# Mutating a minibinder against a sigma-70 region 4 protein

The target is a sigma-70 region 4 domain-containing protein from Bdellovibrionales.

Target sequence: MGESEVKSIALFFFFAFLDDRRALEASTQAISLCSDKKKKNPQFNSNVLIVMSTFSVWTKHHLKLNRGNPNISTDAGWMMPTDLDLGPWREFQKLATQDELLAVIWSKILEIPEKDIAQGLGISEGTVRYRLGRALRKLGSMAQGVSTKKLNAVK

Starting binder: PTVPERARAIVAEFRVRAERLLRQFWKDHEEVSDENFQRYVSPMRRRLDRFLRKLLRRLELIERGEIPQ

Predicted starting complex, target first:
Amino acid sequence: MGESEVKSIALFFFFAFLDDRRALEASTQAISLCSDKKKKNPQFNSNVLIVMSTFSVWTKHHLKLNRGNPNISTDAGWMMPTDLDLGPWREFQKLATQDELLAVIWSKILEIPEKDIAQGLGISEGTVRYRLGRALRKLGSMAQGVSTKKLNAVK
Amino acid sequence: PTVPERARAIVAEFRVRAERLLRQFWKDHEEVSDENFQRYVSPMRRRLDRFLRKLLRRLELIERGEIPQ
Repeated sequence: MGESEVKSIALFFFFAFLDDRRALEASTQAISLCSDKKKKNPQFNSNVLIVMSTFSVWTKHHLKLNRGNPNISTDAGWMMPTDLDLGPWREFQKLATQDELLAVIWSKILEIPEKDIAQGLGISEGTVRYRLGRALRKLGSMAQGVSTKKLNAVK
Repeated sequence: PTVPERARAIVAEFRVRAERLLRQFWKDHEEVSDENFQRYVSPMRRRLDRFLRKLLRRLELIERGEIPQ
């Protein structure tokens, strides 16, 4: 499995969890899964395999995190957050739905084409565009000021 | 190449990409100044570098059979 896939998977979980221990565990698992999927599906491009692998592992860890101990995010000293270093991204995570968050990471941070995201998720490109549009509008609202924050129903 | 050399090369490339993506993120979402971007990028860069080094080391140990997957 190539270096490019490793980098993309690492970047995904770095932004998805904001908990370096969880991001490390999830990245390790998704890299292994992506390698296995590449062997079984050599016809799929790397972007599709990355989306499939990151989504599968994210779902498992996200369910565990929601049911488990949210305080595990404080055990990585190198993630010792000041609100200044990740504040706006944390606020976005509170406002965005799960689908919106993932779409922004895949499309805008990882620069994966919407067609490949759709194929990896088994949904239409229109659905991907819809999720991304809603997410970007939420990001735009945040950039105008802190007093205009919107409540995130995903909480 | 050795693990430290591979790690440095990957970190350098990823750092440039991550910084570009974060700068685009801030500039695309109006009224974000370059000053605010720099305030957030430097700590983010240090965290990303440390995270990548730990990940690459963990993957190497798994490949060598020294820790389980």

Every structure and every change in binding described here is a computed prediction, not a measurement.

## Step 1: M44E and L52F

Are M44E and L52F, both in the binder's second helix, predicted to raise binding?

Prediction: They are not; together they lower it.

One mutation puts a charge in place of a greasy methionine, and the other enlarges a leucine to an aromatic ring. Neither this variant nor the starting design has a reliable position on the target, so contacts cannot tell us which mutation is responsible. The starting design remains the parent, the best design so far.

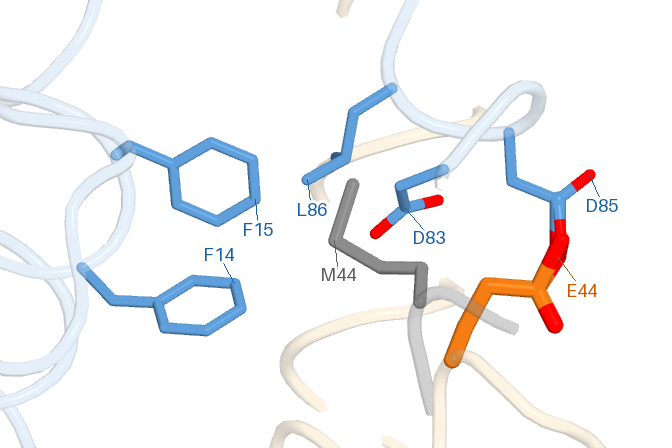
M44E with target Phe14, Phe15 and Leu86, showing the old side chain in gray, the new one in orange and target residues in blue. Dashes in these pictures mark polar contacts in a single prediction; the text counts only contacts that most of the models share.

## Step 2: I10V

Relative to the parent, would we expect I10V to raise or lower binding?

Prediction: Lower it, most likely.

Valine keeps the branched shape of Ile10, in the binder's first helix, but is one carbon shorter. With the docking uncertain before and after, we cannot trace the cost to any contact.

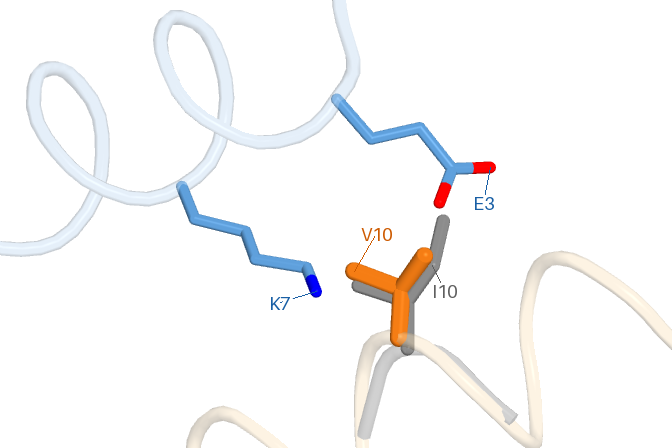
I10V with target Glu3 and Lys7.

## Step 3: L56S

What should L56S do to complex formation?

Prediction: Complex formation is disfavored.

Serine is small, polar and less comfortable in a helix than leucine, so it may weaken the binder's second helix. That is an inference from chemistry alone, since neither design docks convincingly.

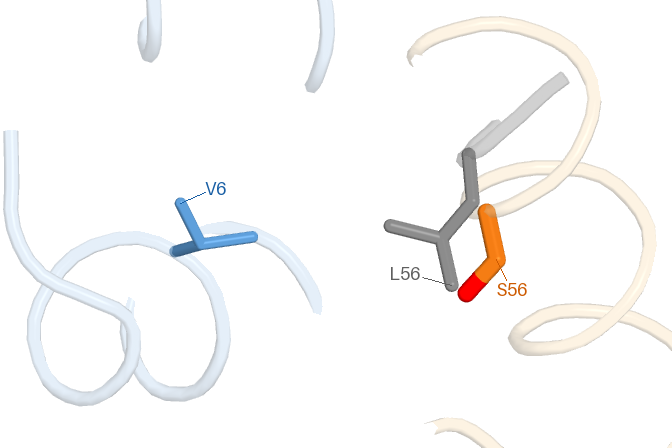
L56S with target Val6.

## Step 4: R58H

Does R58H raise predicted binding?

Prediction: It doesn't; it lowers it.

Late in the binder's second helix, a long, positive side chain gives way to a shorter, mostly neutral ring. The complex is too poorly defined to say whether reach or charge matters.

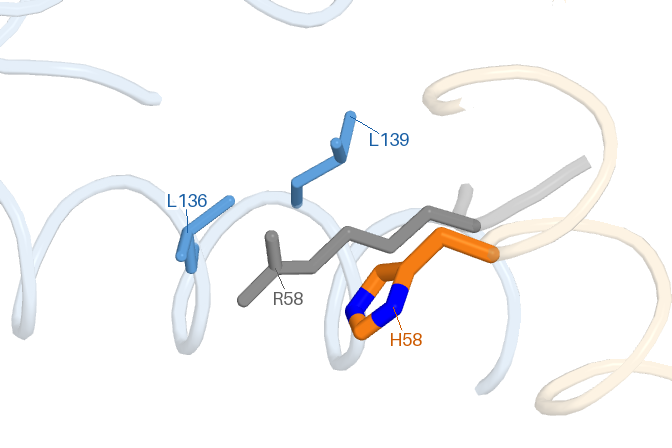
R58H with target Leu136 and Leu139, the parent overlaid on the variant's pose.

## Step 5: F51W

Would F51W be expected to strengthen or weaken binding?

Prediction: Weaken it, most likely.

Tryptophan keeps this site on the binder's second helix aromatic while adding bulk and a polar NH. The larger ring may fit less well, though there is no dependable structure to check.

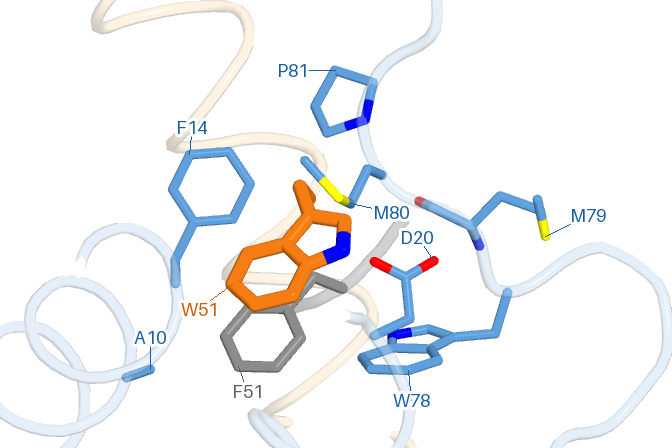
F51W with target Ala10, Phe14, Asp20 and Trp78.

## Step 6: R39V and F51I

How should R39V and F51I together affect complex formation?

Prediction: They disfavor it.

The binder's second helix loses a charge and an aromatic ring, and gains two beta-branched residues, which generally suit helices less well. The placement stays uncertain, and this step cannot separate the two mutations.

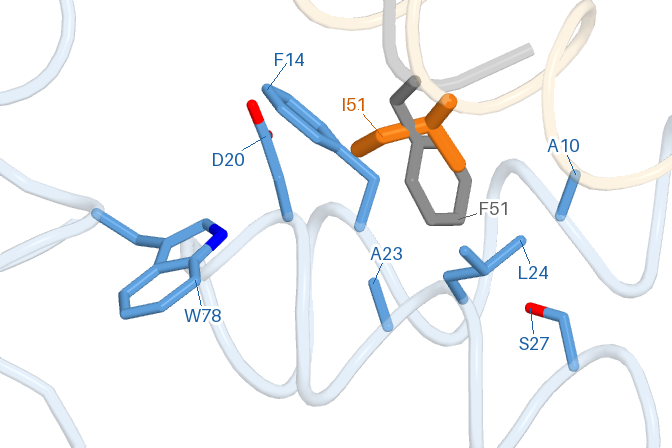
F51I with target Ala10, Phe14, Ala23 and Leu24.

## Step 7: F51I

Is F51I alone predicted to improve binding?

Prediction: It isn't; binding falls.

The preceding loss therefore need not involve R39V. Both isoleucine and tryptophan trail the binder's Phe51, which suggests that shape matters here beyond hydrophobicity, although we have no trustworthy contacts to confirm it.

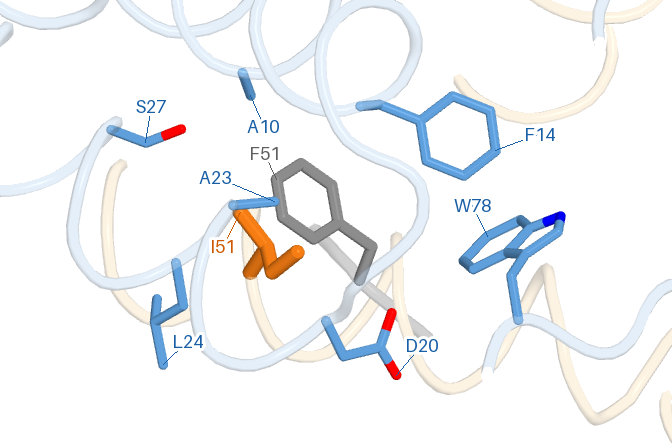
F51I with target Phe14, Asp20, Leu24 and Ser27.

## Step 8: M44Y and R58H

Against the parent, would M44Y with R58H be expected to raise or lower binding?

Prediction: Lower it, in all likelihood.

Tyrosine puts a rigid ring in place of the binder's flexible Met44. Since R58H is unfavorable alone and the docking remains unresolved, we cannot judge tyrosine separately. The starting design is still the parent.

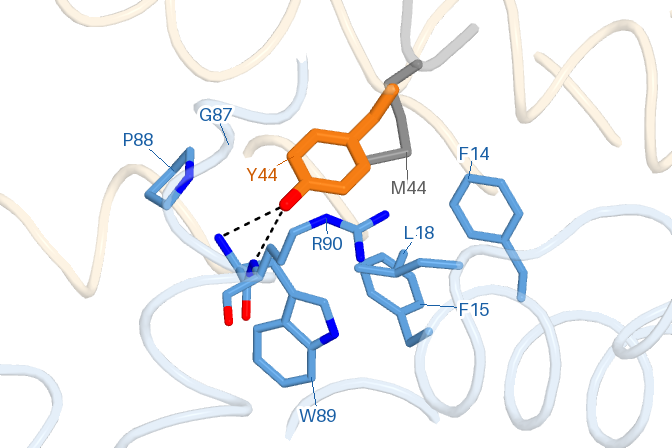
M44Y with target Phe14, Phe15, Leu18 and Trp89.

## Step 9: A18F

What effect should A18F have on complex formation?

Prediction: Complex formation is strongly favored.

The binder now takes a well-defined position on the target, yet its new Phe18, in the first helix, makes no consistent target contact. Direct contacts do not explain the large gain. One possibility is that the ring fills space between the binder's helices and steadies the face they present. A18F is carried forward.

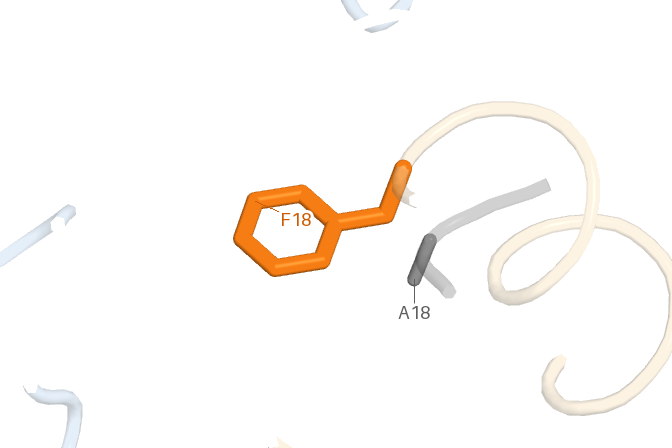
A18F, the parent overlaid on the variant's pose, with no target residue near enough to draw.

## Step 10: R58H

With Phe18 in the binder, does R58H raise predicted binding?

Prediction: It doesn't; it lowers it sharply.

In this parent, Arg58 lies against target Leu24 and Thr28 and forms a salt bridge with Glu25. Histidine keeps only Thr28. Elsewhere, binder Leu55 loses target Ile31, while binder Tyr40 gains target Leu86. Arginine's reach and charge probably both help, consistent with step 4, and it stays.

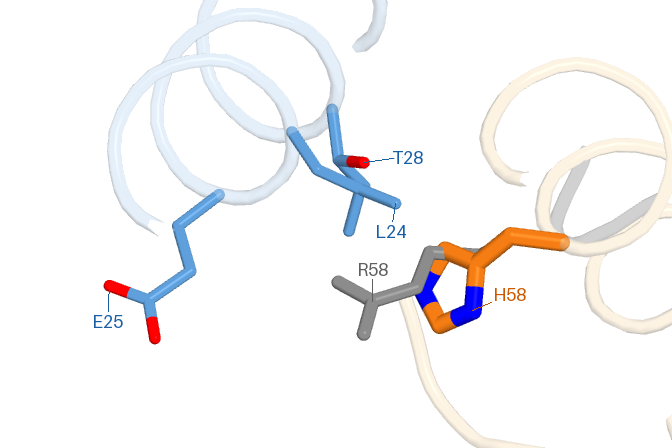
R58H with target Leu24, Glu25 and Thr28.

## Step 11: F51I

On this parent, would we expect F51I to raise or lower binding?

Prediction: Lower it, and by a wide margin.

Binder Phe51 rests on a hydrophobic patch formed by target Ala10, Phe14, Ala23 and Leu24. With isoleucine, the binder no longer docks reliably. Taken with steps 5 and 7, this suggests a site sized for a phenyl ring, which isoleucine underfills and tryptophan may crowd.

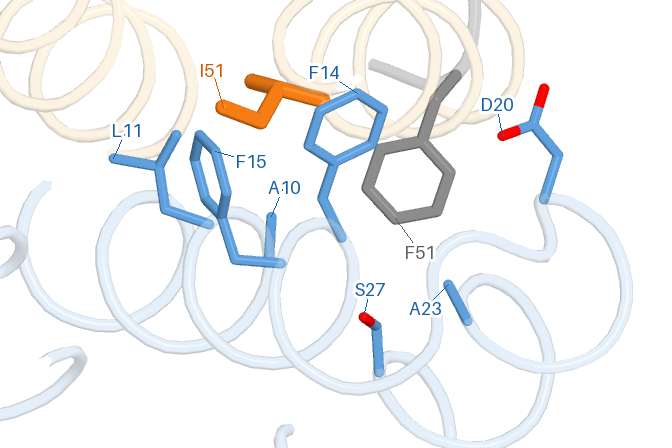
F51I, the variant overlaid on the parent's pose, with target Ala10, Phe14 and Ala23.

## Step 12: R45M

How should complex formation respond to R45M?

Prediction: It is favored.

Neither arginine nor methionine at this position in the binder's second helix holds a lasting contact with the target, so the interface offers no explanation. Removing a charge from an arginine-rich stretch may ease repulsion within the binder. R45M joins A18F in the parent.

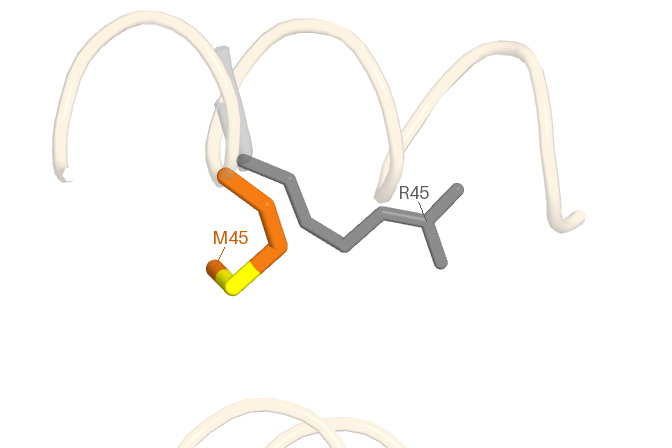
R45M, with no target residue near enough to draw.

## Step 13: K27P

Is K27P predicted to increase binding?

Prediction: It isn't; binding is about flat.

Lys27, in the loop between the binder's helices, has no stable target contact. Proline grazes target Ala143 and Ser147, and binder His29 gains a hydrogen bond to that serine. The loop seems to tolerate a stiffer residue, but the added contacts bring no clear benefit, and the parent keeps lysine.

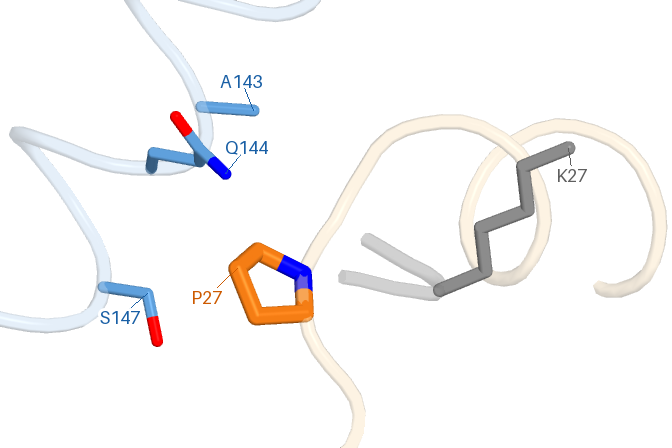
K27P with target Ala143, Gln144 and Ser147, the parent overlaid on the variant's pose.

## Step 14: Q24E and F25A

Would Q24E with F25A be expected to strengthen or weaken binding?

Prediction: Strengthen it, most likely.

Both sit near the end of the binder's first helix. Position 24 has no persistent target contact as either residue, while position 25 touches target Leu139 as both phenylalanine and alanine. The binder shifts, bringing its Phe18 against target Ile109 and its Leu21 and Leu22 against target Leu139.

Losing the ring may let the helix settle onto this hydrophobic surface, but the new charge could also contribute, and neither mutation is tested alone. Both are carried forward.

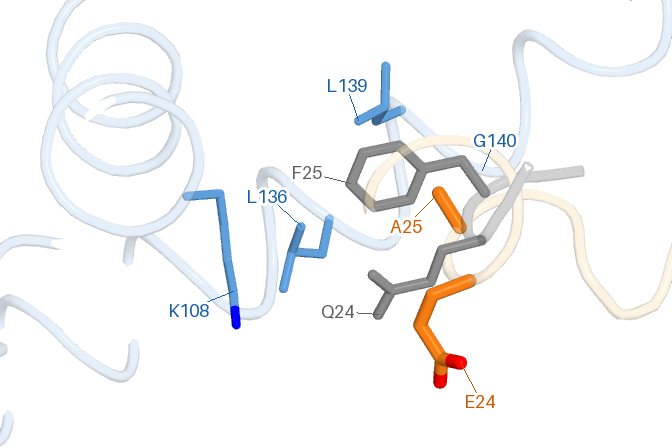
F25A and Q24E with target Lys108, Leu136, Leu139 and Gly140.

## Step 15: L52Y

What should L52Y do to complex formation?

Prediction: Complex formation is disfavored.

Leu52, in the binder's second helix, only brushes target Ala10, whereas tyrosine presses against both Lys7 and Ala10. Binder Arg20 gains a salt bridge to target Glu111, and binder Leu21 reaches target Val104 and Ile109. However, binder Phe18 loses target Ile109, and binder Arg47 loses its hydrogen bond to the backbone of target Leu18. The bulkier ring may disturb contacts worth more than those it adds. Leucine stays.

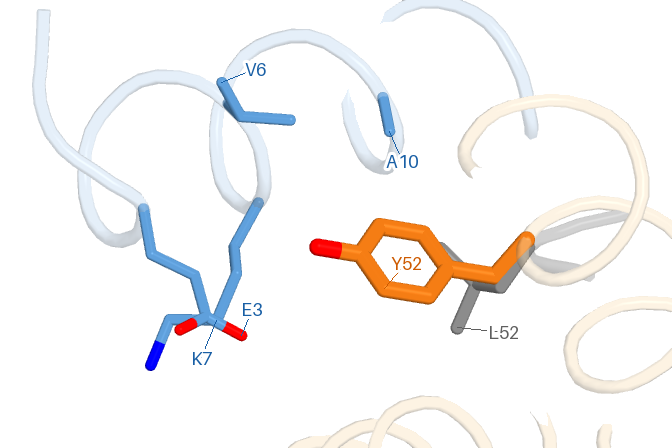
L52Y with target Glu3, Val6, Lys7 and Ala10.

## Step 16: F37L

Does F37L raise predicted binding?

Prediction: It doesn't; binding stays roughly level.

Phe37, early in the binder's second helix, just skims target Val146, and leucine has no regular target partner. Binder Arg20 gains a salt bridge to target Glu111 and binder Tyr40 meets target Asp85, while binder Leu22 leaves target Leu139. The ring appears to contribute little, and the parent is unchanged.

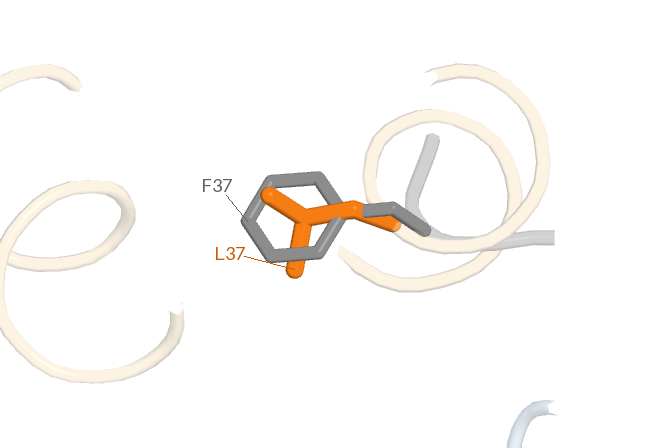
F37L, with no target residue near enough to draw.

## Step 17: L21R and L55M

Relative to the parent, would we expect L21R with L55M to raise or lower binding?

Prediction: Lower it greatly.

On the binder's first helix, Leu21 contacts target Lys108 and Leu139. On its second, Leu55 nestles among target Ala10, Leu24, Ser27 and Ile31. The variant cannot be placed with any certainty. Arginine would bring a positive charge beside a lysine and a hydrophobic surface, and methionine might fill leucine's site less snugly. Either or both could be responsible, and neither is kept.

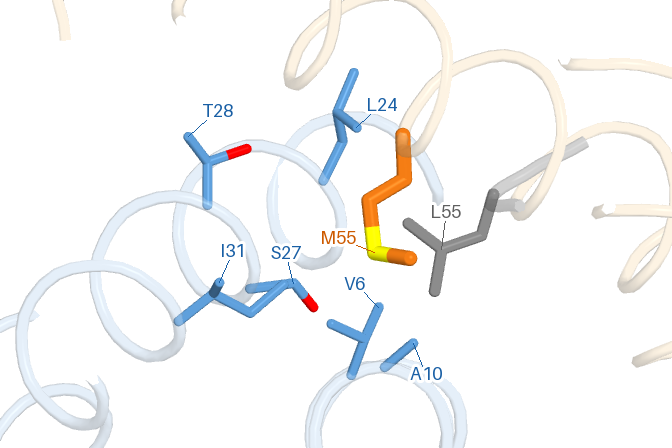
L55M with target Ala10, Leu24, Ser27 and Ile31.

## Step 18: I10W and A25L

How should I10W and A25L together affect complex formation?

Prediction: They leave it essentially unaffected.

Binder Ile10 touches target Lys7; tryptophan also covers target Glu3 and Val6 and hydrogen-bonds to Glu3. Binder Leu25 keeps target Leu139 and adds Leu136, and binder Trp26 gains a hydrogen bond to the backbone of target Gly140. In exchange, binder Arg6 loses its salt bridge to target Glu3, and binder Leu21 and Leu22 come off target Leu139. The larger side chains seem to trade contacts with their neighbors, and the parent stands.

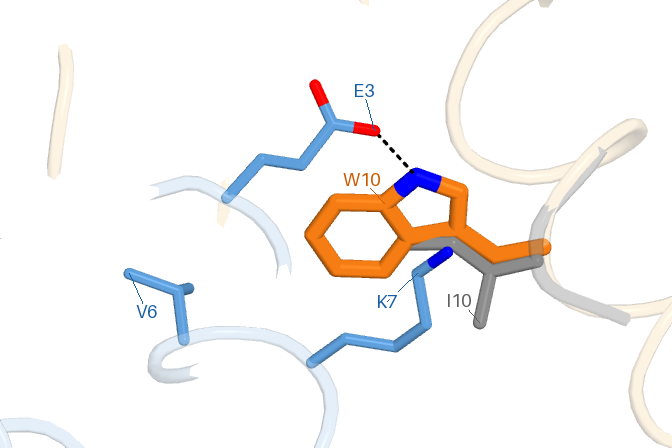
I10W with target Glu3, Val6 and Lys7.

## What this target wants from a binder

The best design is the one from step 14. It carries A18F, Q24E, F25A and R45M, and is predicted to bind far better than the start, with a well-defined interface.

Final binder: PTVPERARAIVAEFRVRFERLLREAWKDHEEVSDENFQRYVSPMMRRLDRFLRKLLRRLELIERGEIPQ

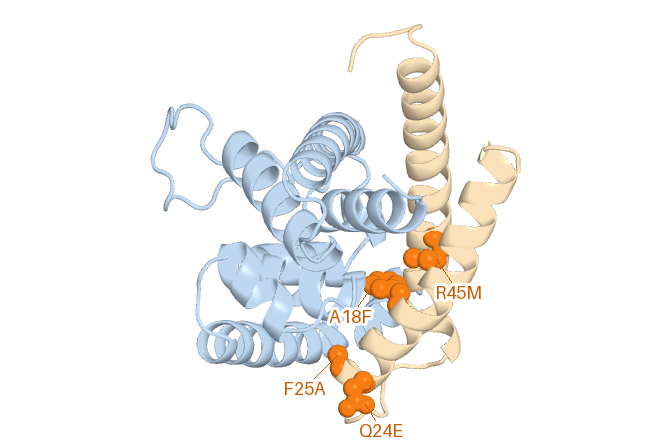
The final complex, with the target in pale blue, the binder in pale orange and side chains that differ from the start as orange spheres.

The predictions favor a hydrophobic face spanning both binder helices. On the second helix, the clearest preference is phenylalanine at 51, against target Ala10, Phe14, Ala23 and Leu24. Binder Leu48, Leu55 and Leu59 extend that surface, and Met44 meets target Phe15, Leu86 and Trp89. On the first helix, Phe14 and Phe18 cover target Phe15 and Ile109, while binder Leu21, Leu22 and Ala25 gather around target Leu139. Phe18 helps even before it touches the target, perhaps by supporting the fold.

Polar contacts border this face in the model. Binder Arg6, Glu13, Arg17 and Arg47 pair with target Glu3, Lys7, Glu111 and Asp20, respectively, and binder Trp26, Asn36, Tyr40 and Arg47 hydrogen-bond to the target backbone, though none of these is tested by mutation. Arginine is favored over histidine at binder position 58, even though it touches only target Leu24 in the final complex. Methionine is favored over arginine at 45, and Glu24 and Ala25 are favored as a pair.

The predictions argue against isoleucine or tryptophan at binder position 51, tyrosine at 52, and L21R combined with L55M. With less structural support, they also disfavor valine at 10 and serine at 56. Added contacts alone are a poor guide: what the predictions appear to reward is a side chain that fits while leaving its neighbors seated on the target.